# Side-chain swaps in a minibinder for dihydrofolate reductase

The target was dihydrofolate reductase from Phyllobacteriaceae.

Target sequence: MKHTVVRVMCAIGQSGQLGLDGGLPWEGNRAPIYRADVARFFELTRGHVLLAGPKTIASVPDYARTDRELVVVRSSMDPEETLSRFAGRIVFIGGGPPVWDAYARFVSHWDITRLPYDGPADRWFNPNWLLGKT

Starting minibinder: MSTPEQIQDKANKIIESDLSPEQKLKDFEKVAEQYKKEGLNSENVEIYIKVRRFFLKRQVEEERKKKQ

Structure prediction before any mutation:
Amino acid sequence: MKHTVVRVMCAIGQSGQLGLDGGLPWEGNRAPIYRADVARFFELTRGHVLLAGPKTIASVPDYARTDRELVVVRSSMDPEETLSRFAGRIVFIGGGPPVWDAYARFVSHWDITRLPYDGPADRWFNPNWLLGKT
Amino acid sequence: MSTPEQIQDKANKIIESDLSPEQKLKDFEKVAEQYKKEGLNSENVEIYIKVRRFFLKRQVEEERKKKQ
């Protein structure tokens, strides 16, 4: 029986910033480093499953909506049962933090980019998500 | 010689202790140095250490500002 491979790619600011008002803290910033991170995210997740909360899925740009499978998850859904639907696939968990709280134990790899952003946020990275990932 | 898991667990016990943020950072850096000296290569443990260090340093800075 094929296994679901569960991964996260995320970026954090200098203070661990993950989000602001339902989007990225650096959203709208045209500086090349932020744009390159967004581009790399969608290139590396192309062809796979992106599983995330409703706001995160709604924020996916039009160019990235037809070349991957977008899956909205809600708190009523069981993570293990949900992931079992994707046997043989790679599933990227796209956040936000409550989704990562529920799915972190299934994640085999975290790809974390540290960006130079040092502004406001209302969501922060939780290092507890990395416990047991050796 | 330690395993990567043993290093992460040691570091996490420091985080969960009732020590002050400044003492936690001091003890944590000893564990981070042990990781480095033993030549361990675990991508996840390296990220864990880097992110935990960041938050500890922030906590120490915040505590110092309150005392000024």

Every structure and binding outcome described here was computed, and none was measured.

## Helices 1 and 3 against the target

The first variant, Gln8→Phe + Ile47→Asp + Tyr48→Met, was a far poorer predicted binder than the starting design, which served as the reference. Gln8, in binder helix 1, had hydrogen-bonded to the backbone of target Leu130 and Gly132. In helix 3, Ile47 had rested against target Ile112 and Leu130, and Tyr48 against Leu130 and Leu131. Phenylalanine cannot make those hydrogen bonds, and aspartate brings charge to a greasy surface. Either could have mattered, but the variant could not be placed reliably on the target.

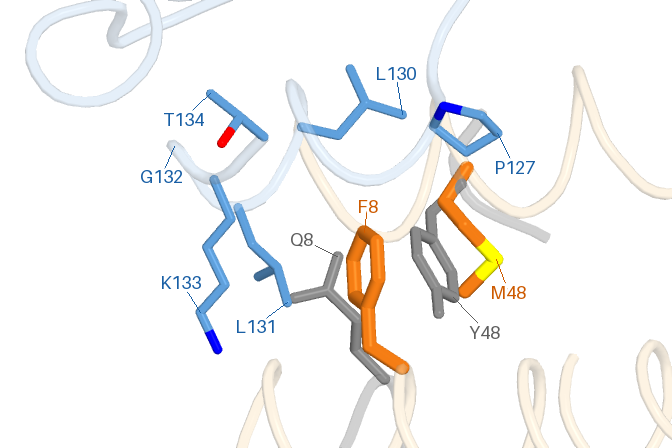
Gln8→Phe and Tyr48→Met near target Leu130, Leu131 and Gly132, with old side chains gray, new ones orange and target residues blue. Only one of the repeated predictions is pictured each time, with dashes for its possible hydrogen bonds; the text follows the consensus of the predictions, so the two can differ.

Glu43→Leu + Phe54→Val + Arg58→Met, all in helix 3, also sharply reduced predicted binding. Glu43 had only grazed target His109, and Arg58 had brushed Ser15 and Trp124, whereas Phe54 had lain against Gln14 and Ser15. Losing its broad ring was a plausible cause, although three simultaneous swaps and an uncertain binding position left that unproven.

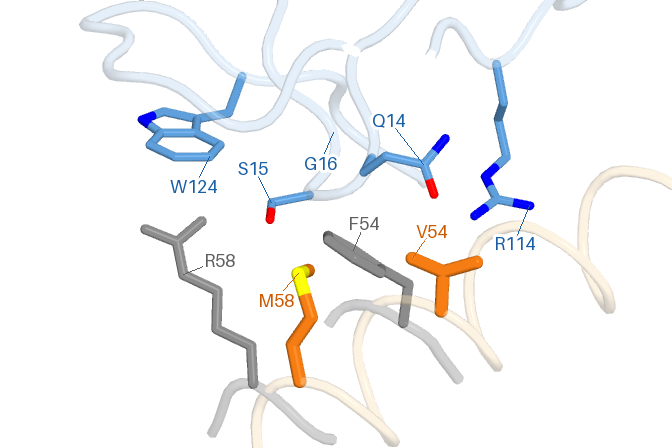
Phe54→Val and Arg58→Met beside target Gln14, Ser15 and Trp124.

## Helix 3 at Pro127 and Asn128

Arg52→Glu alone was predicted to bind much worse than the reference. The binder's arginine had leaned on target Pro127 and hydrogen-bonded to Asn128, and without it no dependable arrangement of the complex emerged. Glutamate is shorter, negatively charged and unable to donate a side-chain hydrogen bond, so it may have been a poor partner for this pair.

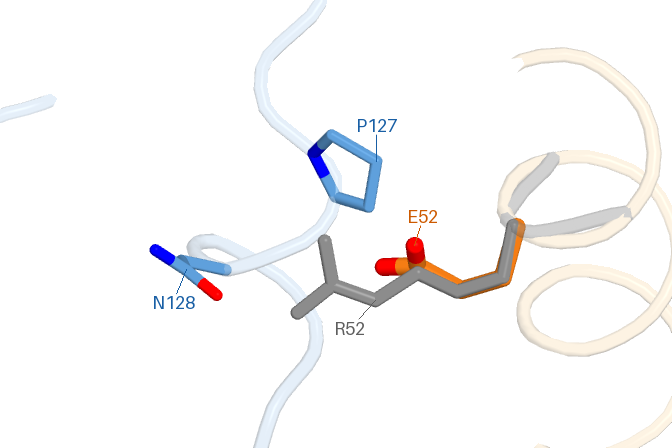
Arg52→Glu by target Pro127 and Asn128, with the variant laid onto the earlier design's pose.

Ser42→Asn + Ile47→Val + Arg52→Gly was predicted to destabilize the complex severely, leaving its geometry unresolved. Ser42, in a binder loop, had made only glancing contact with target Thr134. Valine offered less bulk than Ile47 toward Ile112 and Leu130, while glycine removed the side chain that had reached Pro127 and Asn128. Glycine also tends to loosen helices, making it a likely contributor.

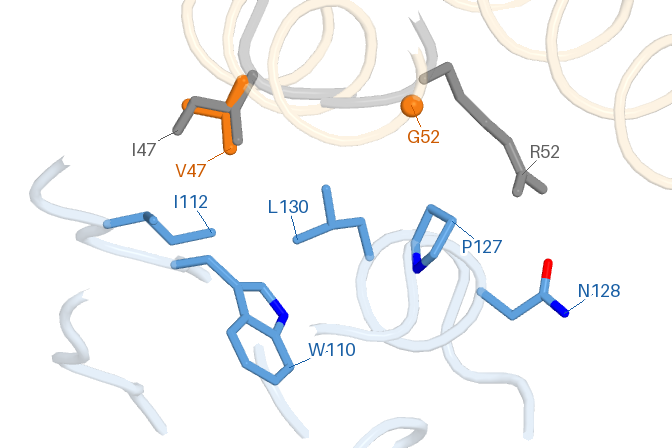
Ile47→Val and Arg52→Gly with target Ile112, Pro127, Asn128 and Leu130.

With Val51→Ala + Arg52→Gln + Phe55→Tyr, predicted binding again fell steeply. Binder Val51 and Phe55 had both covered target Phe125 and Pro127, with Arg52 alongside. Alanine shrank one nonpolar contact surface and tyrosine added a hydroxyl to the other, while glutamine retained a hydrogen-bond donor. The model found no convincing placement, and no single swap could be blamed.

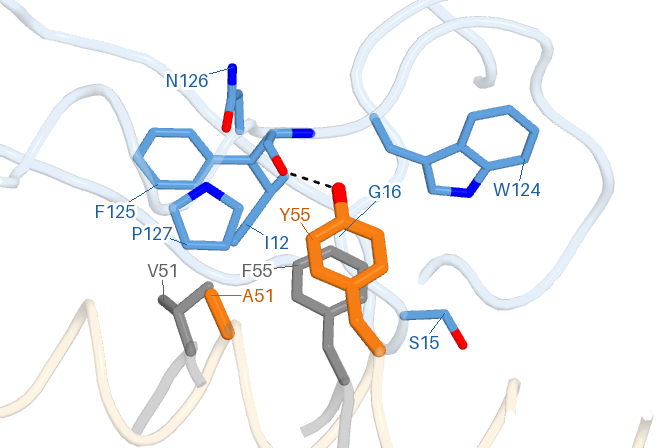
Phe55→Tyr and Val51→Ala near target Trp124, Phe125 and Pro127.

The single swap Arg52→Asn gave a much poorer predicted binder, also without a well-defined position on the target. Asparagine can donate a hydrogen bond, but only one methylene separates its amide from the backbone. It was probably too short to lie along target Pro127 and reach Asn128 as the arginine had.

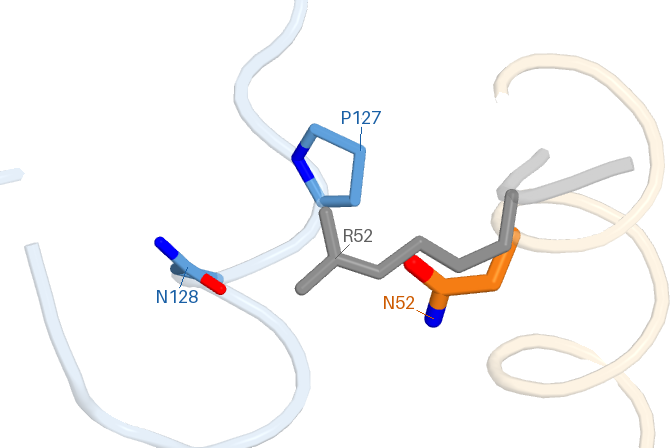
Arg52→Asn next to target Pro127 and Asn128.

## The surface around Leu130 and Leu131

Glu5→Asn, in helix 1, was predicted to bind worse than the reference. Glu5 had rested on target Thr134, but the shorter asparagine kept no consistent contact. Other hydrogen bonds disappeared too: those from binder Gln8 to the backbone of Leu130 and Gly132, and from binder Asn44 to the backbone of Lys133. The swap seemed to have disturbed this edge of the interface without supplying a replacement.

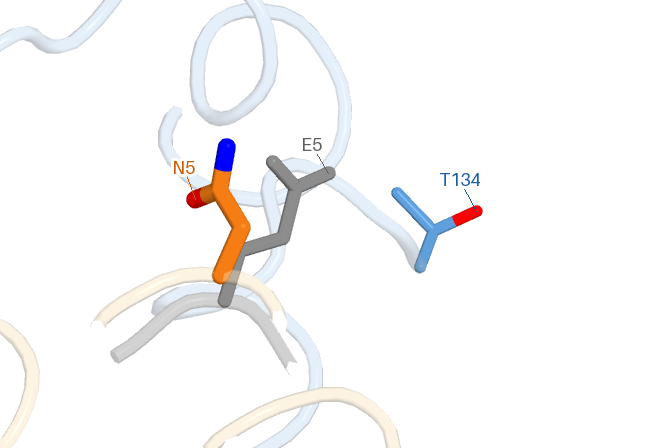
Glu5→Asn beside target Thr134.

Predicted binding was greatly reduced by Ser42→Asp + Tyr48→Phe + Phe55→Leu. These swaps put a charge in the binder loop near target Thr134, removed the hydroxyl from the ring facing Leu130 and Leu131, and replaced the ring facing Phe125 and Pro127. Each looked modest, and with no trustworthy model of the complex, the contacts could not explain so large a loss.

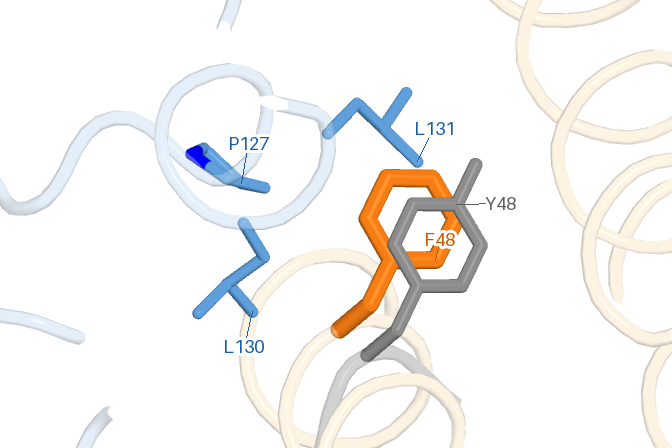
Tyr48→Phe near target Pro127, Leu130 and Leu131.

Tyr48→Val by itself made a poorer predicted binder. The tyrosine had spanned target Leu130 and Leu131, whereas valine touched Pro127 and Leu130. Binder Glu5 also left Thr134, and Gln8 lost both hydrogen bonds to the target backbone. The large ring may therefore have helped seat helix 1 as well as helix 3. Valine's weaker preference for helices could have added to the cost.

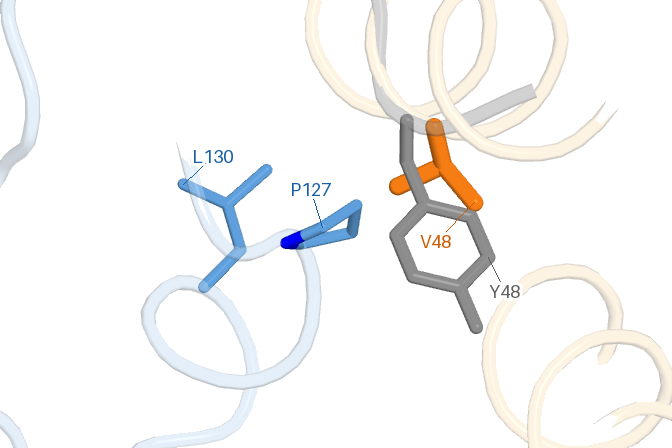
Tyr48→Val with target Pro127 and Leu130, with the old binder laid onto the new pose.

## Along helix 3 toward Ser15

Glu5→Leu + Arg52→Asp + Arg58→Val was predicted to bind far worse, and its placement was uncertain. Leucine changed the binder's contact with target Thr134, and valine shortened the side chain that had skimmed Ser15 and Trp124. Aspartate at position 52 was the most obvious suspect, since it combined the short reach of asparagine with the charge of glutamate, each already unfavorable opposite Pro127 and Asn128.

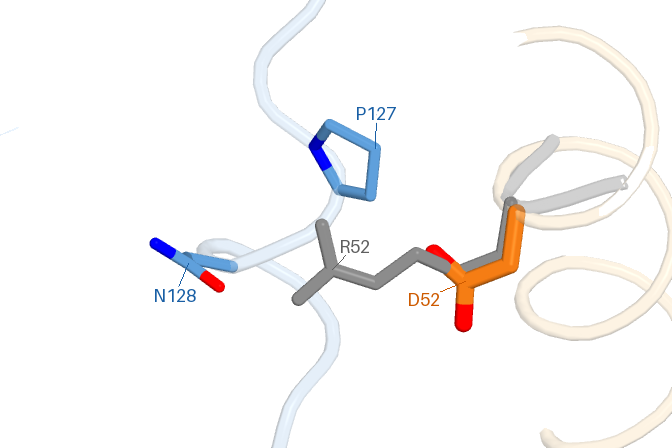
Arg52→Asp near target Pro127 and Asn128, with the variant laid onto the earlier design's pose.

A large drop in predicted binding also followed Tyr48→Pro + Phe54→Tyr + Arg58→Tyr. Proline lacks the backbone NH that a helix needs, so it may have distorted helix 3 while removing the ring that had covered target Leu130 and Leu131. The two new tyrosines replaced residues near Ser15, but the binder's position was too uncertain to judge them. The starting design remained the reference.

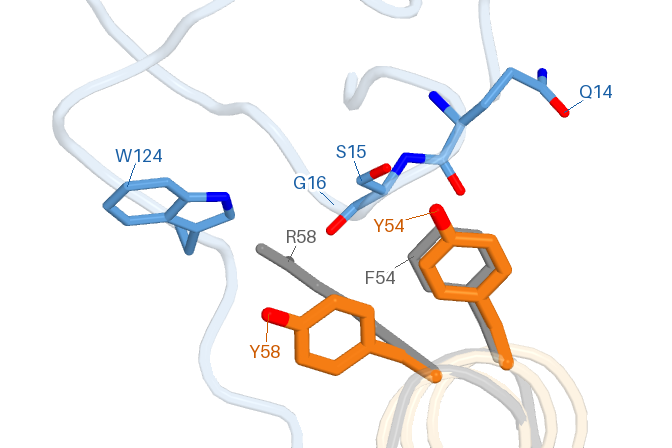
Phe54→Tyr and Arg58→Tyr near target Gln14, Ser15 and Trp124, with the variant laid onto the earlier design's pose.

## Helix 1 and the middle of the binder

Glu5→Gln + Gln8→Met + Ser42→Asn greatly improved predicted binding and became the new reference. Gln5 lightly touched target Leu130 and Leu131 instead of Thr134. Met8 gave up the backbone hydrogen bonds of Gln8 but stayed against Leu131, a natural partner for a flexible, nonpolar side chain. Asn42 made no lasting contact.

Elsewhere, binder Asn44 moved its hydrogen bond from the backbone of target Lys133 to that of Trp110, Val45 left Thr134, and Ile47 left Leu130. Trading contacts at the target's chain end for a bond to a strand may have given a firmer seat, although none of the three swaps could take the credit alone.

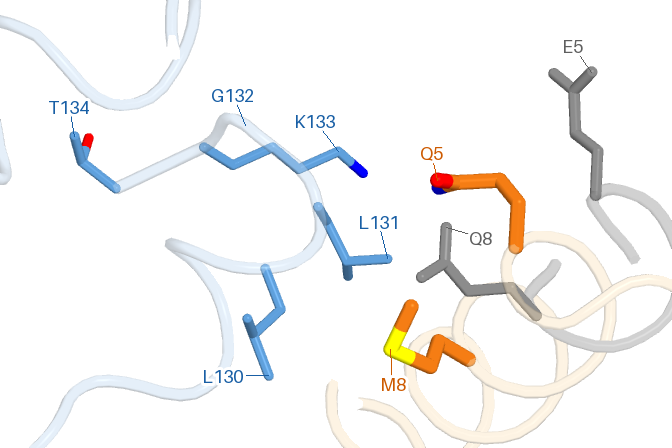
Gln8→Met and Glu5→Gln beside target Leu130, Leu131 and Thr134.

On this new reference, Lys36→Val reduced predicted binding and was not kept. The position lay in binder helix 2, and neither residue made sustained contact with the target, so the contacts did not explain the result. One possibility was that the branched valine suited the helix less well than lysine.

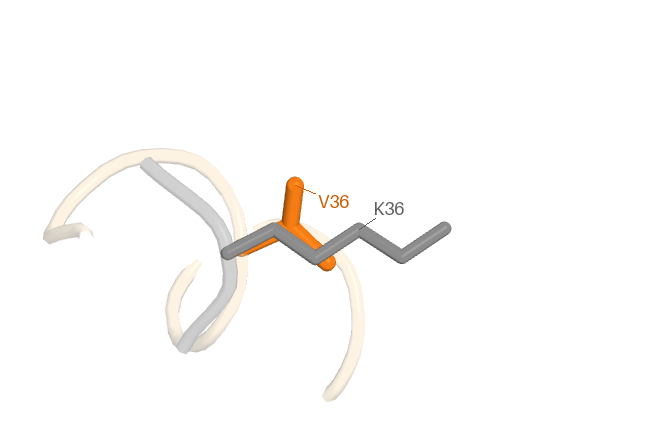
Lys36→Val, with no target residue close enough to be drawn.

Asn44→His + Ile47→Thr + Phe54→Tyr was predicted to destabilize the complex strongly. His44 hydrogen-bonded to the backbone of target Leu130 in place of Trp110. Ile47 had nestled against Ile112, Arg114 and Phe125, but the smaller, more polar threonine only skimmed Trp110, Ile112 and Leu130. Tyr54 exchanged the Ser15 contact for Gln14 and Arg114, and hydrogen-bonded to the backbone of Gly13 and Gln14.

The whole binder shifted. Its Tyr48 moved from target Pro127 to Leu130 and Leu131, Val51 gained Phe125, Phe55 lost Trp124, and Lys50 moved away from the similarly charged Arg114. The new hydrogen bonds and relieved repulsion apparently did not make up for the contacts surrendered.

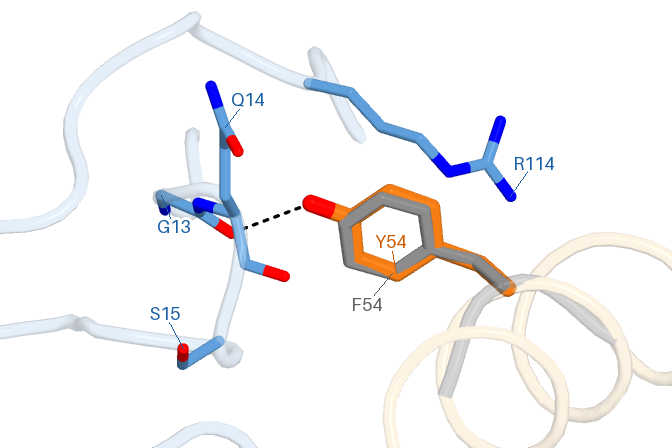
Phe54→Tyr with target Gly13, Gln14, Ser15 and Arg114, with the old binder laid onto the new pose.

## The faces opposite Leu131 and Pro127

Asp9→Ser gave a better predicted binder and was carried forward as the reference. Both residues at this helix 1 position only grazed target Leu131, but binder Gln5 now settled against that leucine. Removing a negative charge beside a nonpolar side chain may have let the helix sit more snugly.

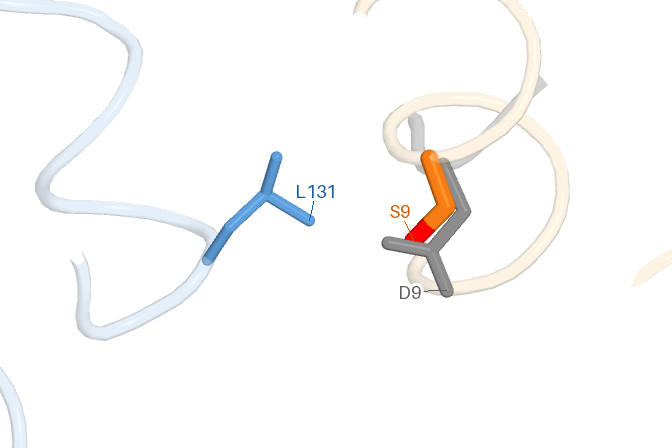
Asp9→Ser next to target Leu131.

Met8→His + Tyr48→Arg + Arg52→Tyr was predicted to bind far worse than that reference, with no credible bound arrangement. Binder Met8 had covered target Leu130 and Leu131, Tyr48 and Arg52 had both met Pro127, and Arg52 had bonded to Asn128. Two swaps brought polar or charged groups to nonpolar surfaces, and the third replaced a flexible donor with a rigid ring. Any of them could have contributed.

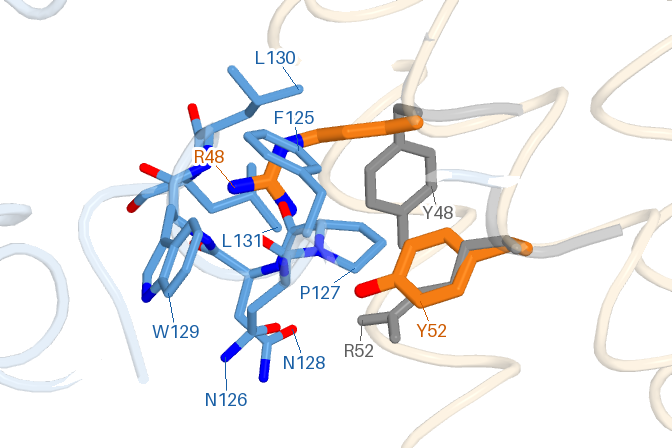
Arg52→Tyr and Tyr48→Arg near target Pro127, Asn128 and Leu130, with the variant laid onto the earlier design's pose.

Asn12→His + Arg52→Gln + Phe54→His left predicted binding essentially unchanged, and the reference stood. His12 kept the contact Asn12 had made with target Leu131, added Lys133 and hydrogen-bonded to Asn128. His54 retained Ser15 but lost Trp124, while binder Phe55 gained Pro127. Gln52 preserved both the Pro127 contact and the Asn128 hydrogen bond. In this setting a neutral donor of sufficient length could apparently stand in for arginine, although gains and losses among the swaps may have cancelled.

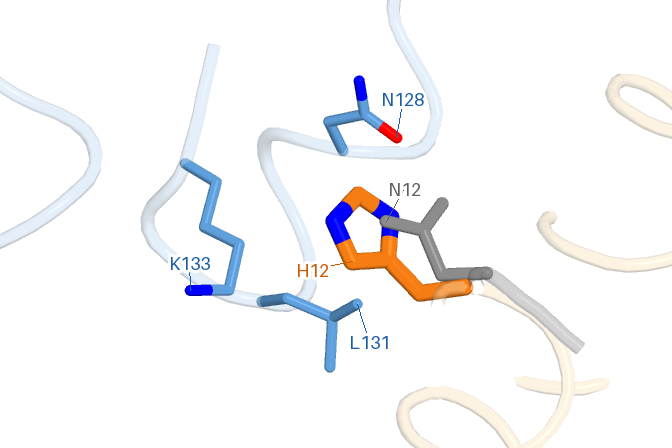
Asn12→His with target Asn128, Leu131 and Lys133.

## What the target wanted from a binder

The best design carried Glu5→Gln + Gln8→Met + Asp9→Ser + Ser42→Asn. It was a far better predicted binder than the start, with a confidently modelled interface.

Final minibinder: MSTPQQIMSKANKIIESDLSPEQKLKDFEKVAEQYKKEGLNNENVEIYIKVRRFFLKRQVEEERKKKQ

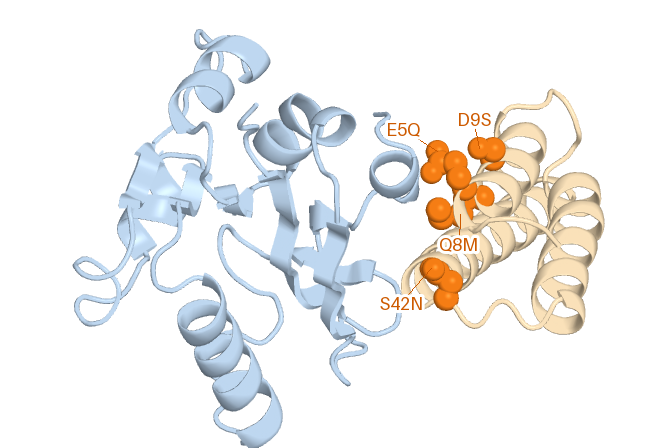
The whole final complex, with the target pale blue, the binder pale orange and side chains that differ from the start as orange spheres.

In helix 1, the predictions favored uncharged residues around target Leu131: Gln5, Met8 and Asn12 against it, and a small Ser9 beside it. Met8 also covered Leu130. The starting hydrogen bonds from position 8 and the contacts with Thr134 were dispensable in this arrangement.

In helix 3, the favored design used Asn44 to bond to the target's Trp110 backbone and nonpolar Ile47 to cover Ile112 and Phe125. Tyr48 and Val51 met Pro127, the rings of Phe54 and Phe55 met Trp124, and Phe54 also reached Ser15. Position 52 appeared to need a long, flexible hydrogen-bond donor that could pass Pro127 and reach Asn128, either arginine or, in one combination, glutamine. Binder Lys50 remained close to the like-charged target Arg114, but no swap tested it.

The clearest predicted warnings came from single swaps: glutamate or asparagine at 52, valine at 48, asparagine at 5 and, away from the interface, valine at 36. Smaller or polar residues at 47, alanine at 51, and proline or glycine within helix 3 also accompanied large predicted losses, but only in combinations, so the case for avoiding them was less direct.